# Side-chain replacements in a nanobody directed at a MoaD/ThiS family protein

The target is a MoaD/ThiS family protein from a Saprospiraceae bacterium.

Target sequence: MIIKCFGIAKDITESKDIVIKDQHPESVAELRSFLRDSYPSFNKIPEYMVAVNMEYAPDDQLISENDVIAIIPPVSGG

Starting nanobody, numbered sequentially rather than by an antibody scheme: QVQLAESGGGLVQPGGSLRLSCSASGGTESFWAMGWYRQAPGKQRELVASIFLILGDITNYADSVKGRFTISRDNVEKRVYLEMNNLKPEDTAVYYCNAKAYRRQYWGQGTQVTVSS

Folding the sequences together gives this model.
């Protein structure tokens, strides 16, 4: 599973992509937990959106290995 | 305020080609994606193609248009294009431009594409 990181999310992970090769999160909610556990600085971001296949995704949405996942932080101050 | 302007629709014979264009104007919001949706009479609106605007190589296509349609963008202008080749009668629909910001999305007024012999 490959997760695309934009803005501050890219700065936290130090990469535009996060590659998950073993047990991957099976929902958006699990993905958020994975990110907080793997990158503690995500706990300091007030919010961000998760897009699945270029659509807004709720936390209970299931995700699979082949989905295109994007982490989209808010555009603060313009 | 944000406005999306579509152009390039029209009447074309089966097997023909059209190029749609959409430009965004107004507002100061950054869009992370733009794309095209379509709605045929009596059907629900469906995704046709979308593209990331922040890192410009990621695209998504409906299965029914893969290999025939190509989405692209102009990095200097907030503009996207849809090249439609080998058009079929089932491609007949109103095509809507869409732009996605952080919490909001915007729609154009739509442009009619009619594929008829």
């Amino acid at each position: 599973m490959i997760i695309k990181c934009f803005g501050i999310a890219k700065d936290i992970t130090e990469s535009k992509d996060i590659v998950i090769k073993d047990q991957h999160p099976e929902s958006v909610a699990e993905l958020r937990s994975f990110l907080r556990d793997s990158y503690p600085s995500f706990n300091k971001i007030p919010e961000y959106m998760v897009a699945v296949n270029m659509e807004y995704a709720p936390d209970d949405q299931l995700i699979s290995e082949n989905d295109v996942i994007a982490i989209i932080p808010p555009v603060s101050g313009g | 305020q944000v406005q999306l302007a579509e152009s390039g629709g029209g009447l074309v014979q089966p097997g023909g080609s059209l190029r749609l264009s959409c430009s965004a104007s107004g507002g100061t919001e950054s869009f992370w994606a733009m794309g095209w949706y379509r709605q045929a009479p009596g059907k629900q609106r469906e995704l046709v193609a979308s593209i990331f605007l922040i890192l410009g190589d990621i695209t998504n296509y409906a299965d029914s248009v893969k290999g025939r349609f190509t989405i692209s963008r102009d990095n200097v202008e907030k503009r996207v294009y849809l090249e439609m080749n080998n058009l079929k009668p089932e491609d007949t629909a109103v095509y809507y431009c869409n732009a996605k910001a952080y919490r909001r999305q915007y729609w154009g007024q739509g442009t009619q594409v009619t594929v008829s012999s």

All structures and binding outcomes here are computed predictions, not measurements.

Design 1. When E29D, F31L, G56A and Q105E are introduced into the binder, the predicted complex is essentially no different. These replacements span all three complementarity-determining regions (CDRs). Neither the variant nor its parent sequence, the starting nanobody, can be placed reliably on the target, and the parent is retained.

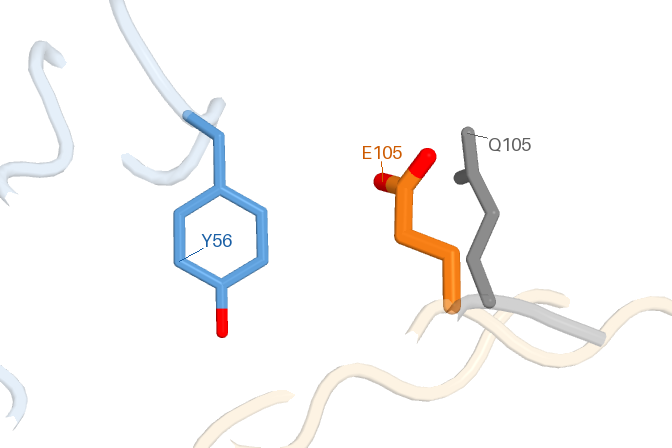
Binder replacement Q105E and target Y56, with the old side chain gray, the new one orange and the target residue blue. Throughout, dashed lines are the polar contacts of just the one model drawn; the text follows the consensus of the predictions, so the two can differ.

Design 2. If the binder takes on only E29D, F31L and Q105E, its engagement is expected to stay about the same. Its placement remains uncertain, and comparison with design 1 suggests that G56A in CDR2 matters little in this background.

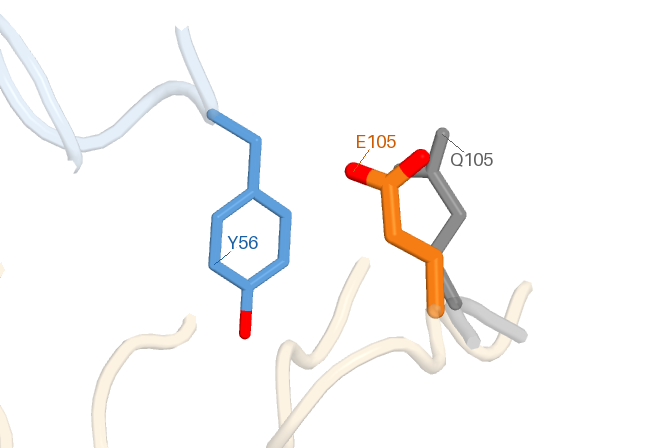
Binder replacement Q105E, drawn with target Y56.

Design 3. The variant with W32I, F52Y, L55I and Y102W is predicted to bind worse. CDR1 loses a large aromatic ring while CDR3 acquires one, but there are no dependable contacts to explain the decline.

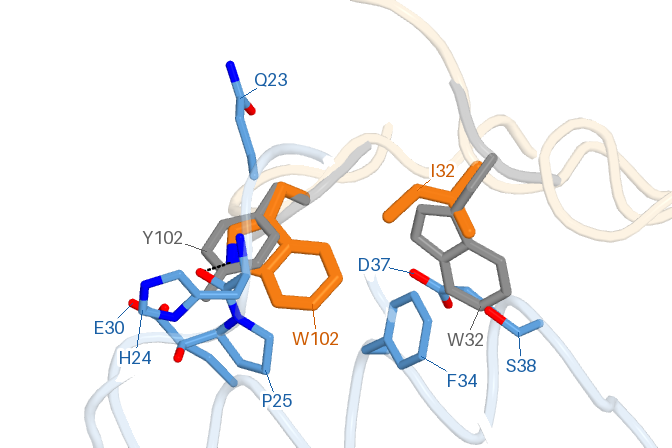
Y102W and W32I with target residues including H24, P25 and F34, the parent overlaid on the variant's pose.

Design 4. When I51F, L55G, Y102K and R103S are introduced, the modelled complex is weaker. CDR3 gives up an aromatic ring and CDR2 gains a flexible glycine, although the uncertain structure leaves the cause open.

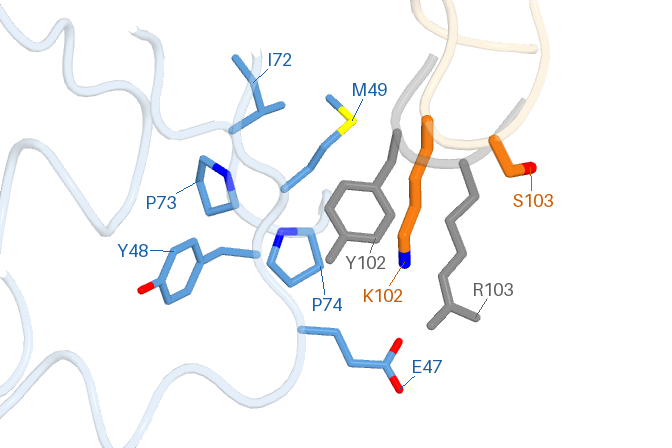
Y102K and R103S with target E47, Y48, M49, I72, P73 and P74.

Design 5. If CDR2 takes on S50R, F52Y and I54G, engagement is predicted to be impaired. Together they make this region less hydrophobic, which may matter, but no trustworthy binding mode supports that inference.

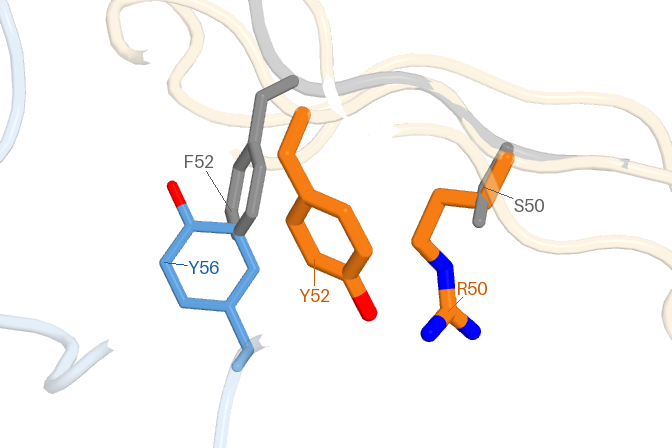
F52Y and S50R with target Y56, the parent overlaid on the variant's pose.

Design 6. The variant with W32F, T59H, K100I and Y102F is expected to bind less well. It shrinks a CDR1 ring and removes a charge and a hydroxyl from CDR3. The complex is again unresolved, and no single replacement can be blamed.

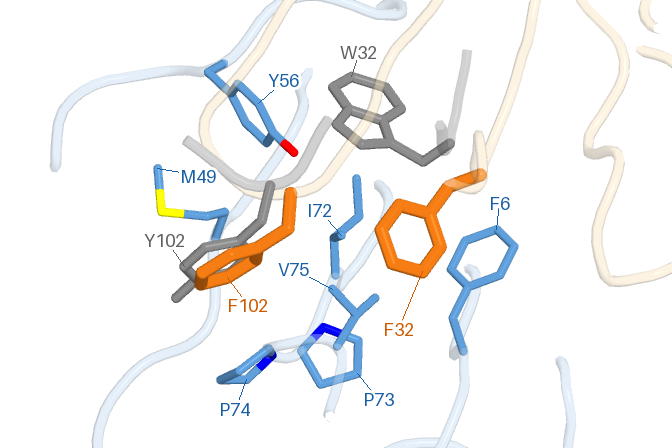
Y102F and W32F with target residues including F6, M49, Y56 and I72.

Design 7. When F52T, L55I, R103K and R104Q are introduced, the computed complex is weaker. Binder position 52 becomes small and polar, and CDR3 loses both arginines, but the contacts are too uncertain to interpret.

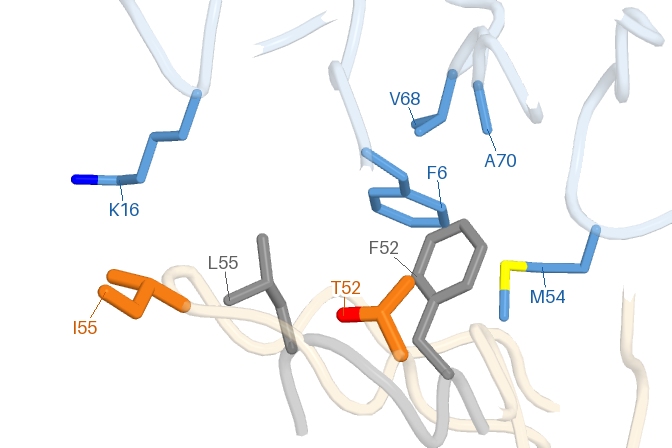
F52T and L55I with target F6, K16, M54, V68 and A70.

Design 8. If the binder takes on I54L and Y102F, its predicted engagement is roughly unchanged. Both replacements, in CDR2 and CDR3 respectively, are conservative, and the binder still finds no settled orientation.

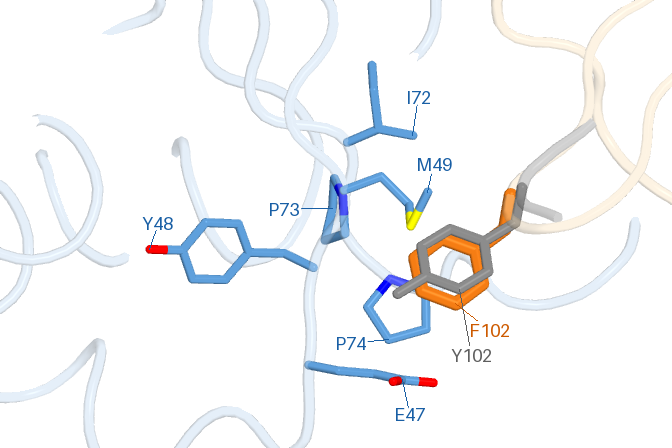
Y102F with target E47, Y48, M49, I72, P73 and P74.

Design 9. The variant with F31L and Q105E is predicted to bind about as well as the parent sequence, which remains the starting nanobody. No reliable interface emerges, and comparison with design 2 suggests that E29D has little effect here.

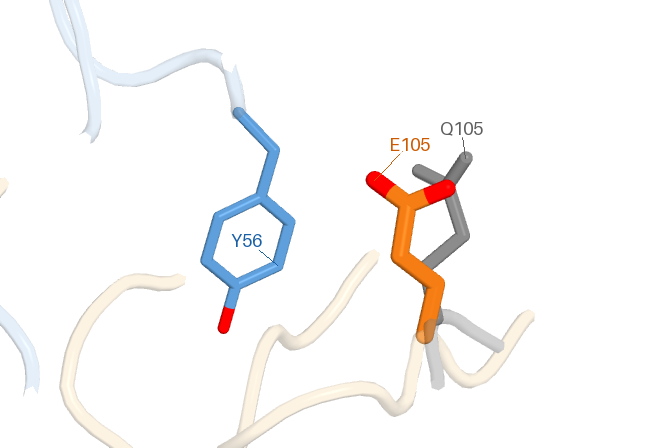
Binder replacement Q105E, shown with target Y56.

Design 10. When L55D and D57S are introduced into CDR2, the predicted complex is tighter. The binder now adopts a well-defined position, in which its D55 grazes target K4 and K16, while its S57 makes no lasting contact. Moving the negative charge toward these lysines plausibly suits them better than a leucine does, though the two replacements are not tested apart. Both enter the parent sequence.

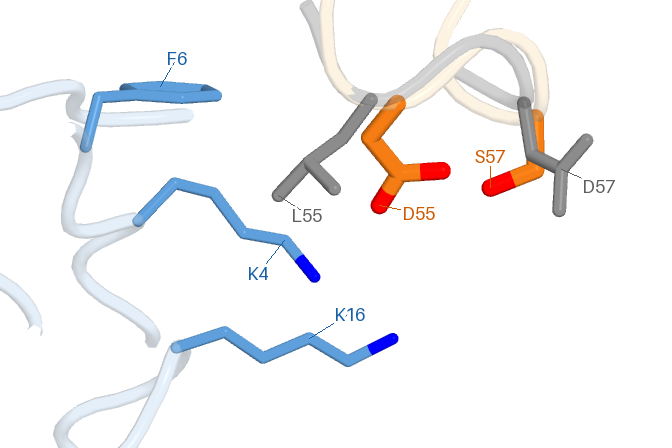
L55D and D57S with target K4, F6 and K16.

Design 11. If this new parent takes on F52L, G56A, Y102F and R104I, its engagement is expected to be enhanced. In CDR2, L52 keeps the phenylalanine's contacts with target F6 and M54 but trades V68 and A70 for K4, while binder position 56 stays unengaged. In CDR3, F102 still lies against target E47, M49, I72, P73 and P74, but loses the tyrosine's contact with Y48, including a hydrogen bond to its backbone. This largely nonpolar patch may have little need of a hydroxyl.

Binder I104 only brushes target Y56, with which R104 made a backbone hydrogen bond, and binder W32 and the R103 backbone now bond to that tyrosine instead. Binder A33 gains contact with target M54 as I58 loses it. Binder K100 also leaves target Y56, and R103 loses its salt bridge to target E47. The gain cannot be assigned to one replacement, and all four are carried forward.

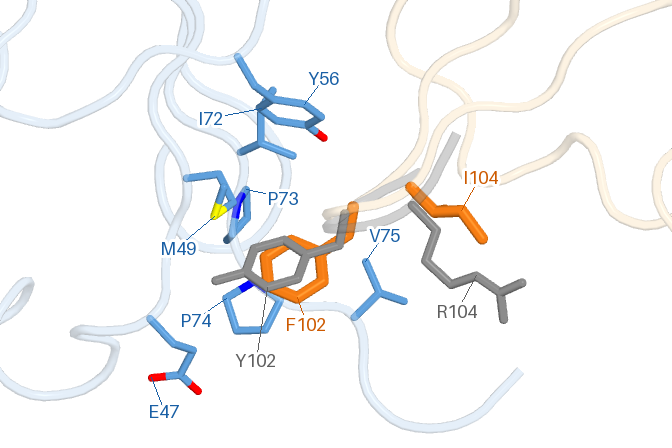
Y102F and R104I with target residues including M49, Y56, I72 and P74.

Design 12. The variant with E29D, I54D and A101K is predicted to bind better. The contacts do not explain why: binder position 29 remains unengaged, position 101 keeps its backbone hydrogen bond to target Y56, and D54 merely skims the target F6 against which isoleucine rested. This design becomes the parent sequence.

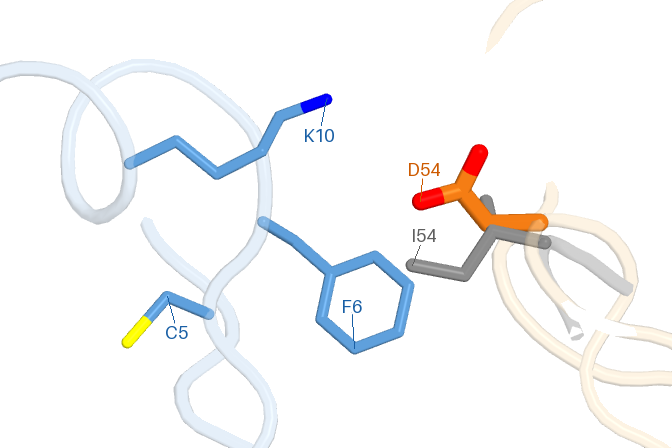
I54D with target C5, F6 and K10.

Design 13. When D54L and K100E are introduced, the modelled complex is far weaker and loses its defined arrangement. In the parent, binder D54 lightly touches target F6, and K100 hydrogen-bonds to the backbone of target M54. Glutamate cannot donate such a bond and might be repelled by target E55. Since the leucine-like I54 is compatible with a defined complex in design 11, K100E is the likelier cause, though it is not isolated. Neither is kept.

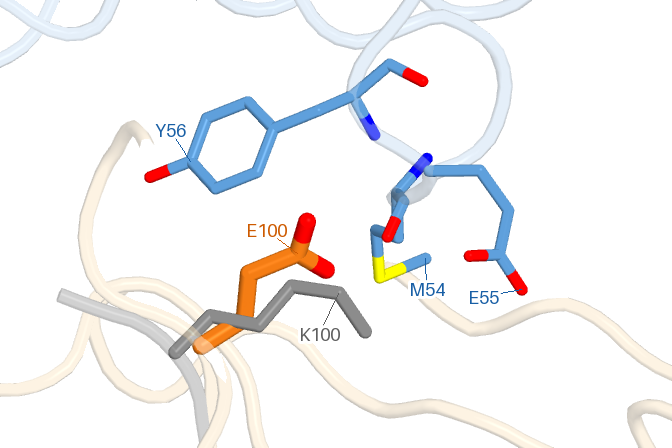
K100E with target M54, E55 and Y56, the variant overlaid on the parent's pose.

Design 14. If the binder takes on A33W and T59L, its engagement is predicted to be severely impaired. In the parent, A33 of CDR1 sits against target M54, which T59 of CDR2 only just reaches, whereas the variant has no reliable placement. Tryptophan may be too bulky for the alanine's space, although T59L could contribute. The parent sequence stands.

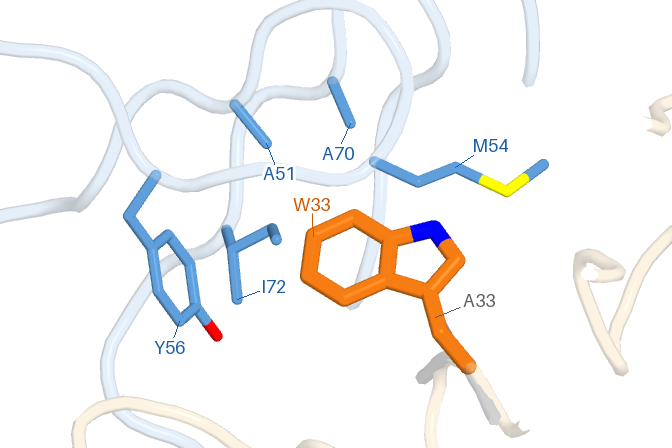
A33W with target A51, M54, Y56, A70 and I72.

Design 15. The variant with S30G, S50I, D54R and Q105E is expected to bind better. Where the aspartate only grazed target F6, binder R54 lies against that ring, hydrogen-bonds to the backbones of target C5 and K16, and forms a salt bridge with D17. These gains may outweigh its closeness to the like charge of target K10. Binder I50 offers target M54 more nonpolar surface than serine did, and E105 contacts target Y56, whereas glutamine had no steady partner. G30 gives up the serine's contact with target V75.

In the binder's framework, L47 replaces Y37 in packing against target E55, and N60 settles against target N53. Binder K100 exchanges its hydrogen bond to target M54 for packing. R54 shows the richest new interactions, but the credit belongs to the set, and all four are carried forward.

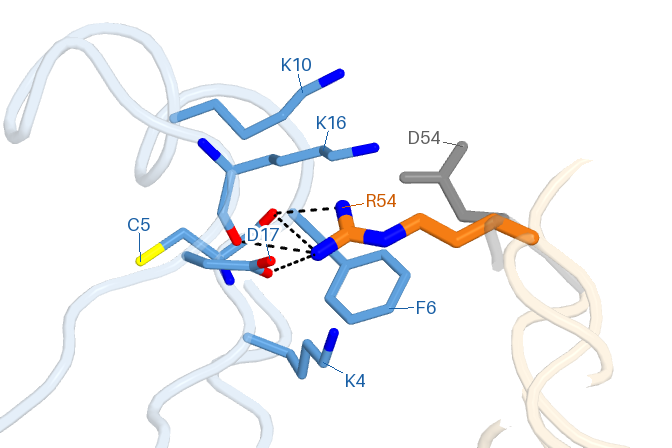
D54R with target K4, C5, F6, K10, K16 and D17.

Design 16. When W32V and L52Q are introduced, the predicted complex is far weaker, with no dependable structure. In the parent, binder W32 covers target F6, A51, M54, Y56, A70 and I72 and hydrogen-bonds to Y56, while L52 meets target K4, F6 and M54. Valine probably cannot span that surface, and glutamine brings a polar amide to it, so either could be responsible. Both are discarded.

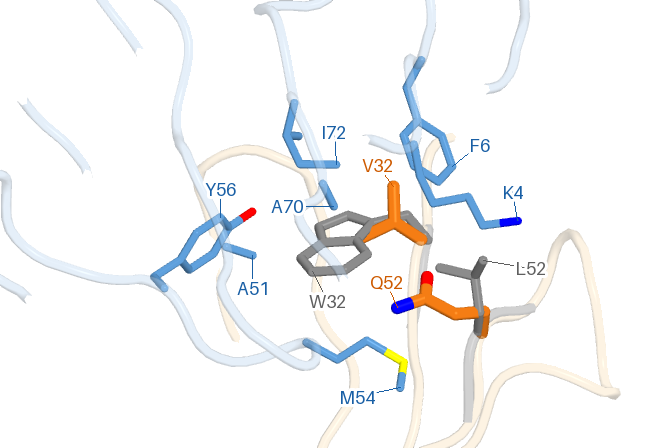
W32V and L52Q with target residues including F6, M54 and Y56, the variant overlaid on the parent's pose.

Design 15 is the best overall, with a confidently modelled interface and far better predicted binding than the starting nanobody.

Final sequence: QVQLAESGGGLVQPGGSLRLSCSASGGTDGFWAMGWYRQAPGKQRELVAIILLRDASITNYADSVKGRFTISRDNVEKRVYLEMNNLKPEDTAVYYCNAKKFRIEYWGQGTQVTVSS

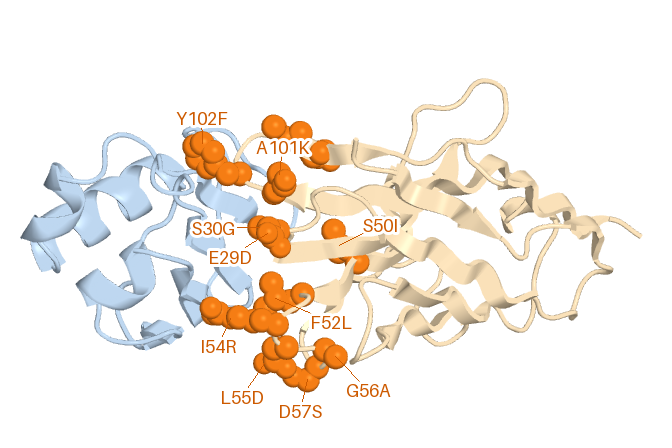
The whole final complex, with the target pale blue, the binder pale orange and side chains that differ from the start as orange spheres.

The predictions favor a binder that covers the target's hydrophobic surface around F6, M54, Y56 and I72. This calls for a large aromatic residue at binder position 32, a small one at 33 and aliphatic side chains at 50 and 52, with phenylalanine at 102 against target M49 and the I72 to P74 stretch. Around this core, the final model favors complementary charges, pairing binder R54 with target D17, D55 with K4 and R103 with E47. Hydrogen bonds further link binder Y37, N60 and the backbone at 101 to target E55, N53 and Y56, respectively.

The changes to avoid are those accompanying the largest predicted losses: shrinking W32 while making 52 polar, enlarging A33 alongside T59L, and reversing the charge at 100 alongside D54L. Because every design combines replacements, the preferences at individual positions remain inferences.